# Side-chain chemistry at a nanobody interface with a PTS subunit IIA

A binder for this site has to cover exposed methionines, leucines and isoleucines while accommodating the glutamates and aspartates that lie among them. Burying nonpolar surface is generally favorable, but taking water away from a carboxylate is costly unless a polar partner replaces it. The site, made of helices and a connecting loop, belongs to the PTS lactose/cellobiose transporter subunit IIA from Holdemania, and the binder is a nanobody (VHH).

Target sequence: MTAEQLEEICFQIITYAGEARSCFIEALRHAKDADKTKARALLAEGNQHLIEAEKVHMQLIQREANDEPVEIKMILMHAEDLMMSADTIHILIEELIPLL

Starting nanobody: EVQLVESGGRLVRTGGSLRLSCAASGYTLNVRLMGWFRQAPGKEREVVAAIYVSGTNTWYADSVKGRFTISRDNAKNTVYLQMNSLKPEDTAVYYCARSELRPGSSDSVELKLYWGQGTQVTVSS

Co-folded model of the target and the binder:
Amino acid sequence: MTAEQLEEICFQIITYAGEARSCFIEALRHAKDADKTKARALLAEGNQHLIEAEKVHMQLIQREANDEPVEIKMILMHAEDLMMSADTIHILIEELIPLL
Amino acid sequence: EVQLVESGGRLVRTGGSLRLSCAASGYTLNVRLMGWFRQAPGKEREVVAAIYVSGTNTWYADSVKGRFTISRDNAKNTVYLQMNSLKPEDTAVYYCARSELRPGSSDSVELKLYWGQGTQVTVSS
Repeated sequence: MTAEQLEEICFQIITYAGEARSCFIEALRHAKDADKTKARALLAEGNQHLIEAEKVHMQLIQREANDEPVEIKMILMHAEDLMMSADTIHILIEELIPLL
Repeated sequence: EVQLVESGGRLVRTGGSLRLSCAASGYTLNVRLMGWFRQAPGKEREVVAAIYVSGTNTWYADSVKGRFTISRDNAKNTVYLQMNSLKPEDTAVYYCARSELRPGSSDSVELKLYWGQGTQVTVSS
């Protein structure tokens, strides 16, 4: 796998994780408007985007597990941070919605 | 330094169940993912299941989805792998690992995995 292919993986992760975050935030907005059915649908949609990000991220994990180096520009740190941000926001919104 | 200690591997019959444990000890702030990997004789090591430490989101290899469940107990710093409906092709050494980002060369980062010692799972017909 080339450095260019590794960078493309990081951009895919960023895209999917960003879409997941947007869905989770929009879910909270609908829950605030008492539309918990739409909020739940948006949580499920966001989670599907996050699953896609994690599927792509596992290519990097599998590469390192087979002693193939994974060394990329700082974009890898951004991609992983965005995934973790999306995951954290998901948890918070799941906890908040029942309280509304 | 974080140390990982696996336990629970043994011989089971096809269709049986088994629970693996991975106790993490030590202190670290930069762990991003913990996971279970396996290596059968003559095969490459493959990721089986993973859990992201920022939340509860999990990932599974297609070959184990629906049969295996990864979970963690943050109070005990322990990650589990519940294996159900075991098949002979699940026979392997199972490893627990964590991922971290480390400084690479000048303007890069390196993704690294840190491994436990492994525990043998054997599924007989």

Residues are numbered sequentially along each chain, without an antibody numbering scheme. None of these nanobodies has been made or assayed, so all structures and binding effects are predictions. Each mutant is built on the best design so far and compared with it.

## CDR2 and the helical face

The swap p.Asn57Arg, in CDR2, gives a large predicted gain and is carried forward. Asn57 hydrogen bonds to target Glu54 and rests against it. Arginine forms a salt bridge with that glutamate, hydrogen bonds to target Asn47 and lies against target Leu50 and Asp87. Nearby, binder Thr56 gains a hydrogen bond to Asp87 as Gly55 loses one. A long, positive side chain probably suits this acidic patch through both charge and reach.

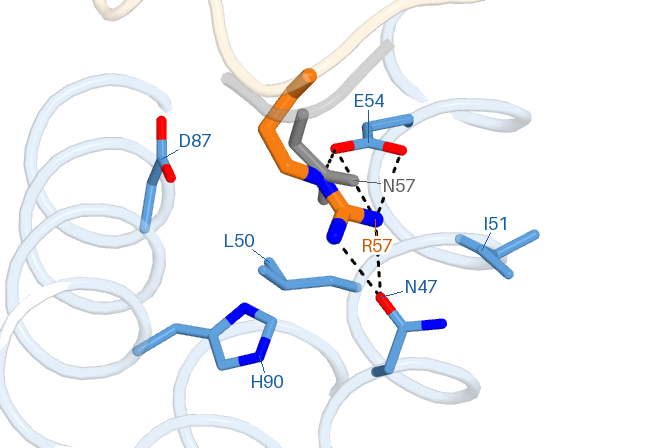
The p.Asn57Arg swap, with the old side chain in gray, the new one in orange and target residues including Asn47, Leu50, Glu54 and Asp87 in blue. Only one of the repeated predictions is pictured each time, with dashes for its possible hydrogen bonds; the text follows the consensus of the predictions, so the two can differ.

The mutant p.Tyr52Phe + p.Leu113Phe is a much poorer predicted binder. In CDR2, Tyr52 sits among target Glu54, His57, Met58 and Met83 and hydrogen bonds to His57, while Leu113 in CDR3 covers target Ile61, Glu64 and Ala65. The mutant cannot be placed reliably on the target, so its contacts are unknown. Removal of the tyrosine hydroxyl is a plausible cause, but cannot be separated from the added bulk at 113.

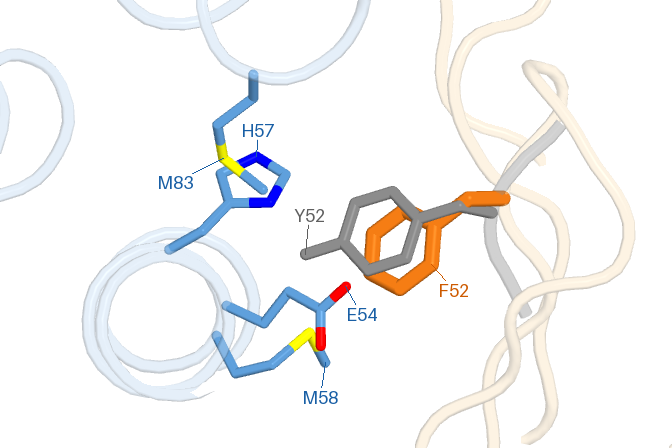
The p.Tyr52Phe swap with target Glu54, His57, Met58 and Met83.

A large predicted loss follows p.Arg32His + p.Trp59Met. Arg32, in CDR1, forms salt bridges with target Glu80 and Asp81, whereas histidine merely touches Glu80. In CDR2, Met59 keeps the tryptophan's contact with target Met58 and adds Glu54 and Lys55, but binder Ala50 and Tyr52 lose touch with Met58. Lost charge pairing, looser packing or both may be responsible.

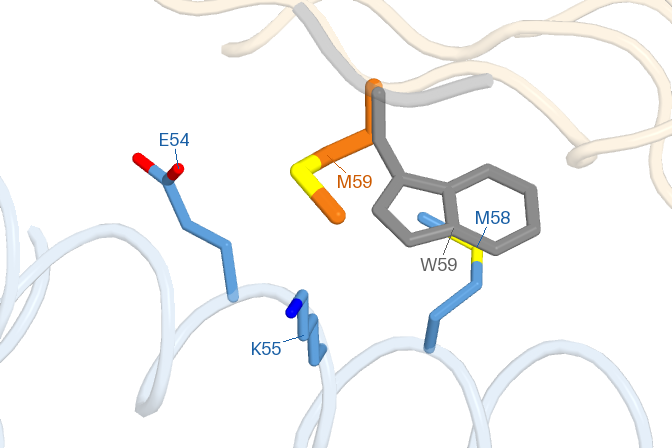
The p.Trp59Met swap with target Glu54, Lys55 and Met58.

## CDR3 and the region around the target loop

With p.Leu101Val + p.Leu113Tyr, the nanobody is predicted to bind far more weakly. Leu101 spans target Leu76, Met77 and Glu80, of which the shorter valine reaches only Met77. Tyr113 keeps target Ile61 but gives up Glu64 and Ala65. Both CDR3 positions thus appear to fit less well, although the share of each is unknown.

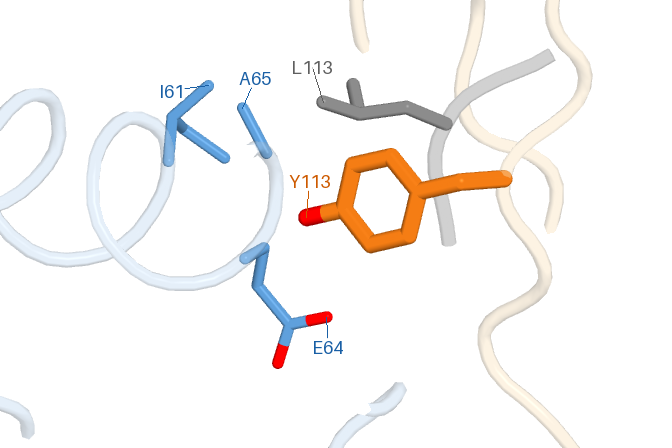
The p.Leu113Tyr swap with target Ile61, Glu64 and Ala65.

The mutant p.Thr28Leu + p.Ser108Thr is a better predicted binder, and both swaps are kept. Position 28, in CDR1, makes no lasting contact with the target as either residue. In CDR3, Thr108 preserves the serine's hydrogen bond and packing with target Glu71 and also meets Ile72. Adding a methyl group while keeping the hydroxyl is the visible explanation, though neither swap is tested alone.

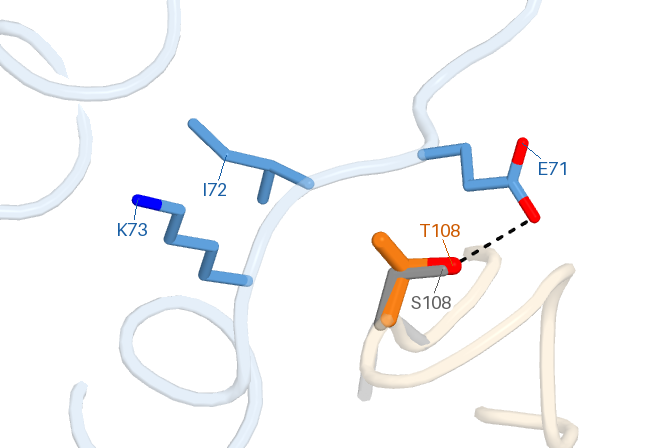
The p.Ser108Thr swap with target Glu71, Ile72 and Lys73.

On its own, p.Leu111Asn produces a large predicted loss. Leu111 nestles against target Ile61, Glu64 and Val70, and its backbone hydrogen bonds to that of Val70. Asparagine instead hydrogen bonds to Glu64 and touches target Ile72. Elsewhere in CDR3, Leu101 loses target Leu76 and Glu80, and Ser105 loses its backbone bond to target Glu71. The leucine seems to act as a hydrophobic anchor that positions much of the loop.

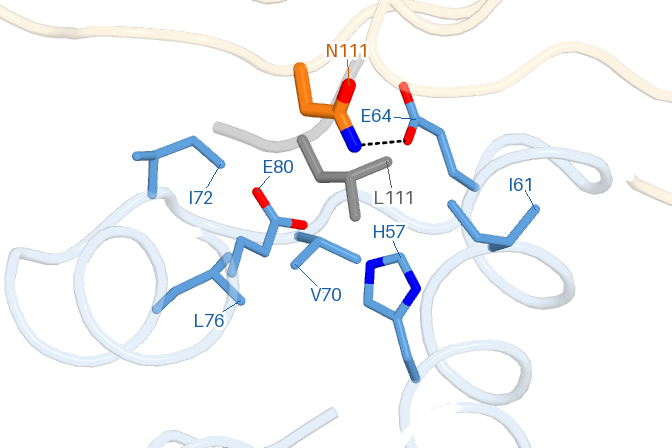
The p.Leu111Asn swap with target residues including Ile61, Glu64, Val70 and Ile72.

Predicted binding is much weaker for p.Ser105Lys + p.Asp107Gly. Lys105 retains the serine's backbone hydrogen bond to target Glu71, and position 107 only grazes target Lys73 and Met74 before and after. Binder Lys112 even gains a salt bridge with target Glu64. The contacts do not explain this result.

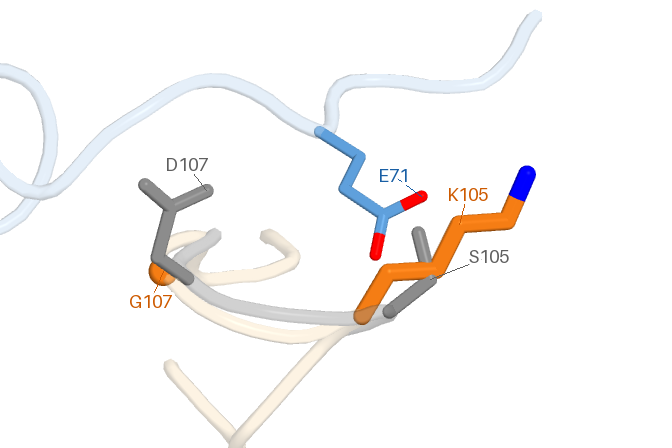
The p.Ser105Lys and p.Asp107Gly swaps with target Glu71.

The combination p.Arg32His + p.Val109Leu makes a far poorer predicted binder. His32 again lacks the salt bridges to target Glu80 and Asp81, and here touches only Met84. In CDR3, Leu109 keeps the backbone pairing with target Ile72 and the packing against Met74 and Met77, but loses Leu76. The missing positive charge is a likely contributor, and the larger side chain at 109 may add to the cost.

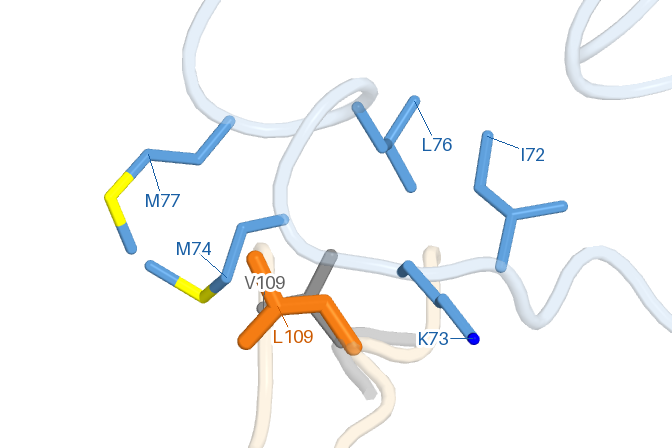
The p.Val109Leu swap with target residues including Ile72, Met74, Leu76 and Met77.

For p.Ser105Thr + p.Leu113Phe, the result is a predicted loss. Locally, both residues add contacts: Thr105 engages target Glu71 with its side chain as well as its backbone, and Phe113 reaches target Ile61 in addition to Glu64 and Ala65. However, binder Phe37 and Leu111 both lose Ile61. The aromatic ring may win its contact by displacing these neighbors, although the paired swap leaves this uncertain.

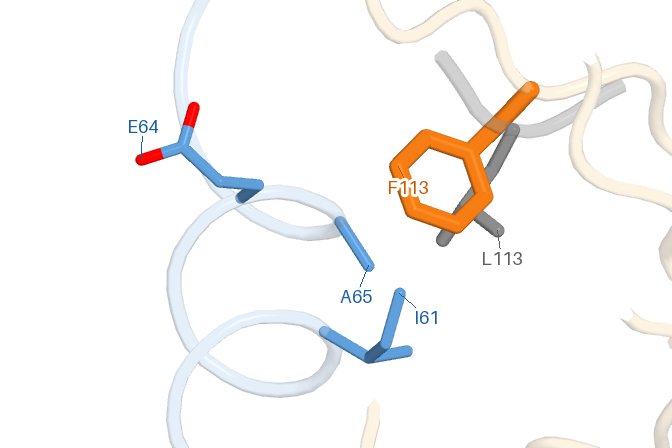
The p.Leu113Phe swap with target Ile61, Glu64 and Ala65.

## The acidic patches

The mutant p.Thr56Gly + p.Glu110Arg is predicted to bind more tightly and becomes the best design so far. Thr56 hydrogen bonds to target Asp87 and touches Ile91. Glycine gives up Ile91 and bonds to Asp87 through its backbone, as binder Gly55 and Arg57 now also do. Its flexibility may let the CDR2 turn wrap around the carboxylate. In CDR3, position 110 lies against target Glu71 as either residue, so arginine may relieve repulsion between like charges, although no salt bridge appears. Either swap could account for the gain.

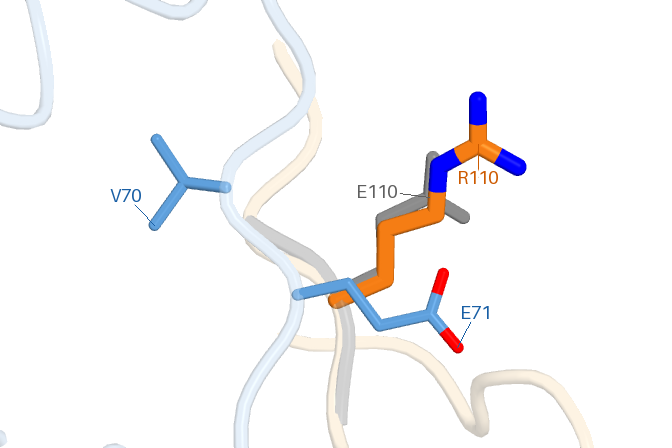
The p.Glu110Arg swap with target Val70 and Glu71.

Introducing p.Leu33Met + p.Arg57Asn brings a large predicted loss. In CDR1, Leu33 only brushes target His57 and Met58, whereas methionine settles against Ile61. Asn57 hydrogen bonds to target Glu54 but lacks the arginine's salt bridge and its contacts with target Asn47, Leu50, Asp87 and His90. Because the opposite swap alone gives a large predicted gain, position 57 is the likelier cause.

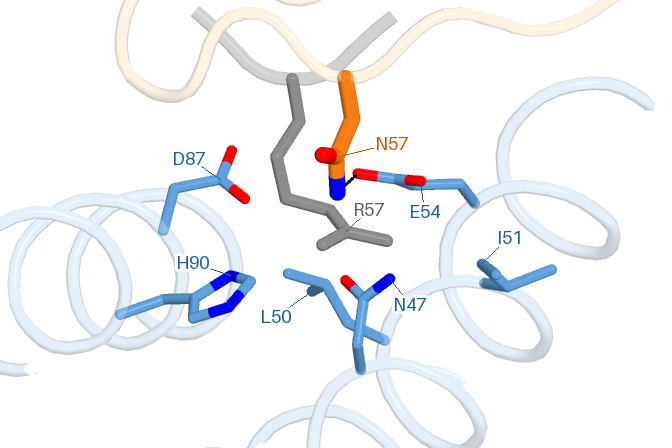
The p.Arg57Asn swap with target residues including Asn47, Glu54, Asp87 and His90.

The nanobody carrying p.Arg32Thr + p.Arg110Asn is a poorer predicted binder. Thr32 stays against target Glu80 and Met84 and hydrogen bonds to Glu80, but the salt bridges to Glu80 and Asp81 are gone. Asn110 touches target Glu71, as the arginine does. Each swap removes a positive charge beside an acidic residue, which suggests that neutral polar groups are an incomplete substitute at one or both positions.

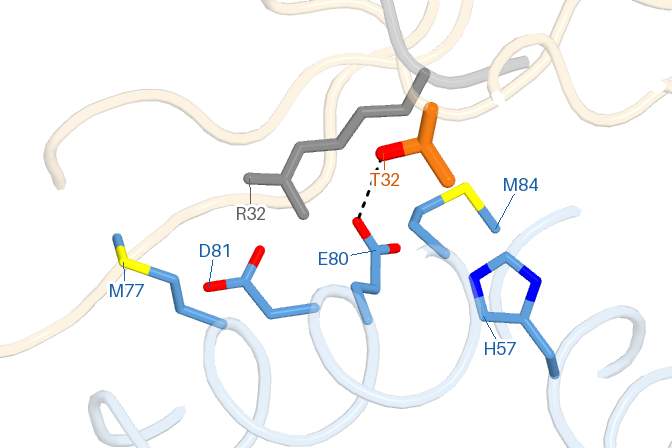
The p.Arg32Thr swap with target residues including Glu80, Asp81 and Met84.

## Packing along the helices

Much weaker binding is predicted for p.Ser54Ile + p.Leu101His. In CDR2, Ser54 hydrogen bonds to target Asp87 and the backbone of Met84, while isoleucine only leans on Met84. The backbone bonds from binder Gly56 and Arg57 to Asp87 also disappear. In CDR3, His101 keeps target Met77 and hydrogen bonds to Glu80, but leaves Leu76. Both a disturbed CDR2 turn and reduced nonpolar packing are plausible causes.

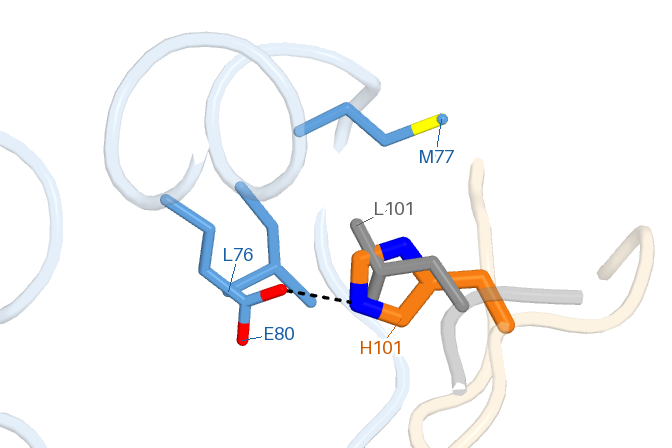
The p.Leu101His swap with target Leu76, Met77 and Glu80.

The single swap p.Leu101Phe causes a large predicted loss. Phenylalanine meets the same target residues as leucine, namely Leu76, Met77 and Glu80, so the local contacts offer no explanation. Further along CDR3, Asp107 loses its packing with target Lys73, and Leu111 with target Glu64. The larger, rigid ring may fit only by shifting the rest of the loop.

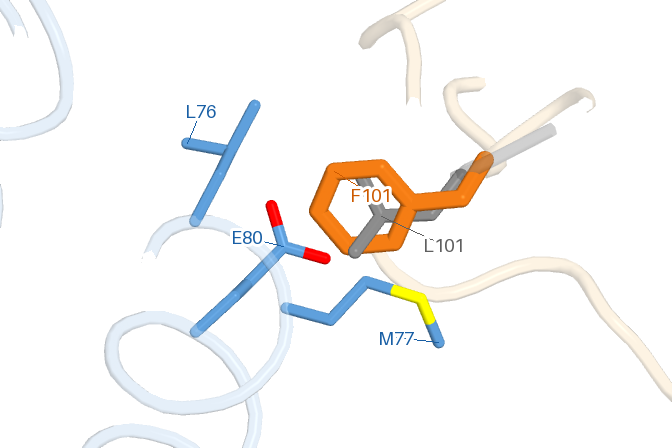
The p.Leu101Phe swap with target Leu76, Met77 and Glu80.

The mutant p.Arg32Ile + p.Arg57Thr is predicted to bind more weakly. Ile32 preserves the packing against target Glu80 and Met84 but cannot form salt bridges. Thr57 touches target Leu50 and Glu54 and hydrogen bonds to Asp87, yet lacks the salt bridge to Glu54 and the bonds to target Asn47 and His90. Much of the packing survives, so the loss probably reflects the charge and reach of one or both arginines.

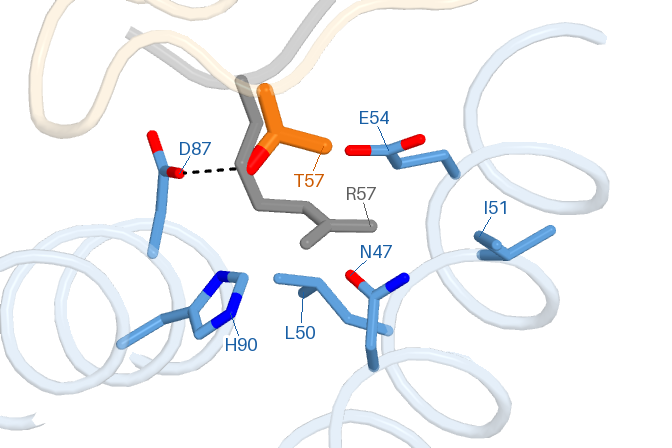
The p.Arg57Thr swap with target residues including Leu50, Glu54, Asp87 and His90.

Shortening a CDR3 side chain with p.Leu113Val yields a poorer predicted binder. Valine still meets target Ile61 and Glu64 but no longer reaches Ala65. Binder Glu44 loses its hydrogen bond to target Asn66, and Arg32 its salt bridge with target Glu80. New contacts from binder Leu33 and Ser54 apparently do not compensate, suggesting that leucine's shape helps seat the nanobody on this helix.

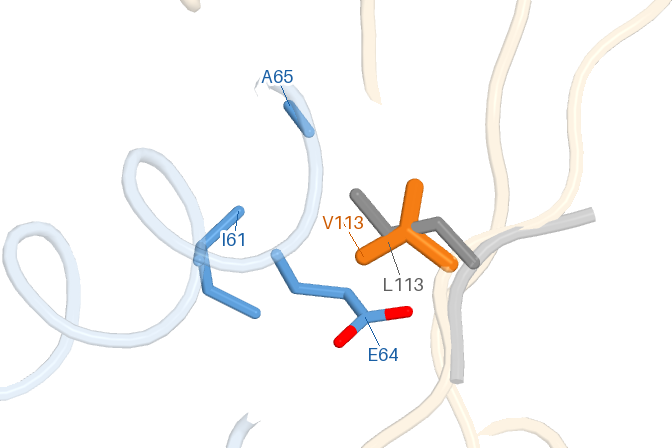
The p.Leu113Val swap with target Ile61, Glu64 and Ala65.

## The whole interface

The best design overall carries p.Thr28Leu + p.Thr56Gly + p.Asn57Arg + p.Ser108Thr + p.Glu110Arg. It is predicted to bind far more tightly than the starting nanobody, and its interface is modelled with confidence.

Final sequence: EVQLVESGGRLVRTGGSLRLSCAASGYLLNVRLMGWFRQAPGKEREVVAAIYVSGGRTWYADSVKGRFTISRDNAKNTVYLQMNSLKPEDTAVYYCARSELRPGSSDTVRLKLYWGQGTQVTVSS

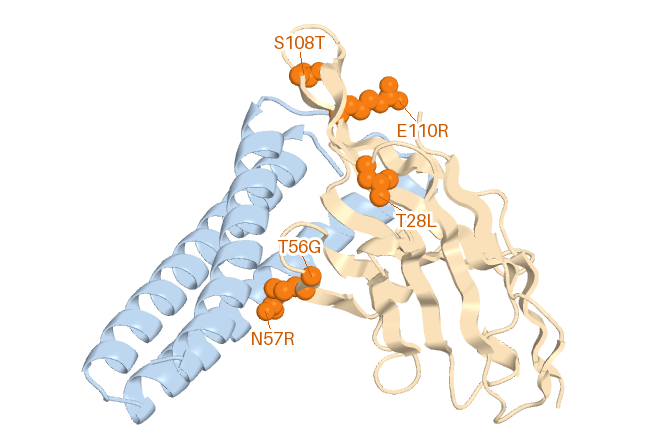
The final complex, with the target in pale blue, the binder in pale orange and the side chains that differ from the start as orange spheres.

The predictions favor long, positive side chains opposite the target's carboxylates. The clearest case is binder Arg57, which pairs with target Glu54 and extends to Asn47 and His90. Binder Arg32, facing target Glu80 and Asp81, and Arg110, beside target Glu71, fit the same pattern, although their evidence comes only from paired swaps.

With that same caveat, the favored CDR2 has Tyr52 bonding to target His57 and a turn of small residues, Ser54, Gly55 and Gly56, around target Asp87. The favored CDR3 follows the target loop, with Thr108 on target Glu71 and Ile72 and with backbone pairing from binder Val109 and Leu111.

On the nonpolar patches, the predictions favor leucine at binder positions 101, 111 and 113, each supported by a single swap. Leu101 covers target Leu76 and Met77, while Leu111 and Leu113 gather around target Ile61. The changes to avoid are an aromatic ring at 101 and probably at 113, a polar residue such as asparagine at 111, shortening to valine at 113 and probably at 101, and removal of the positive charge at 57 or 32. A swap that adds a local contact can still be a predicted loss when other residues give up theirs.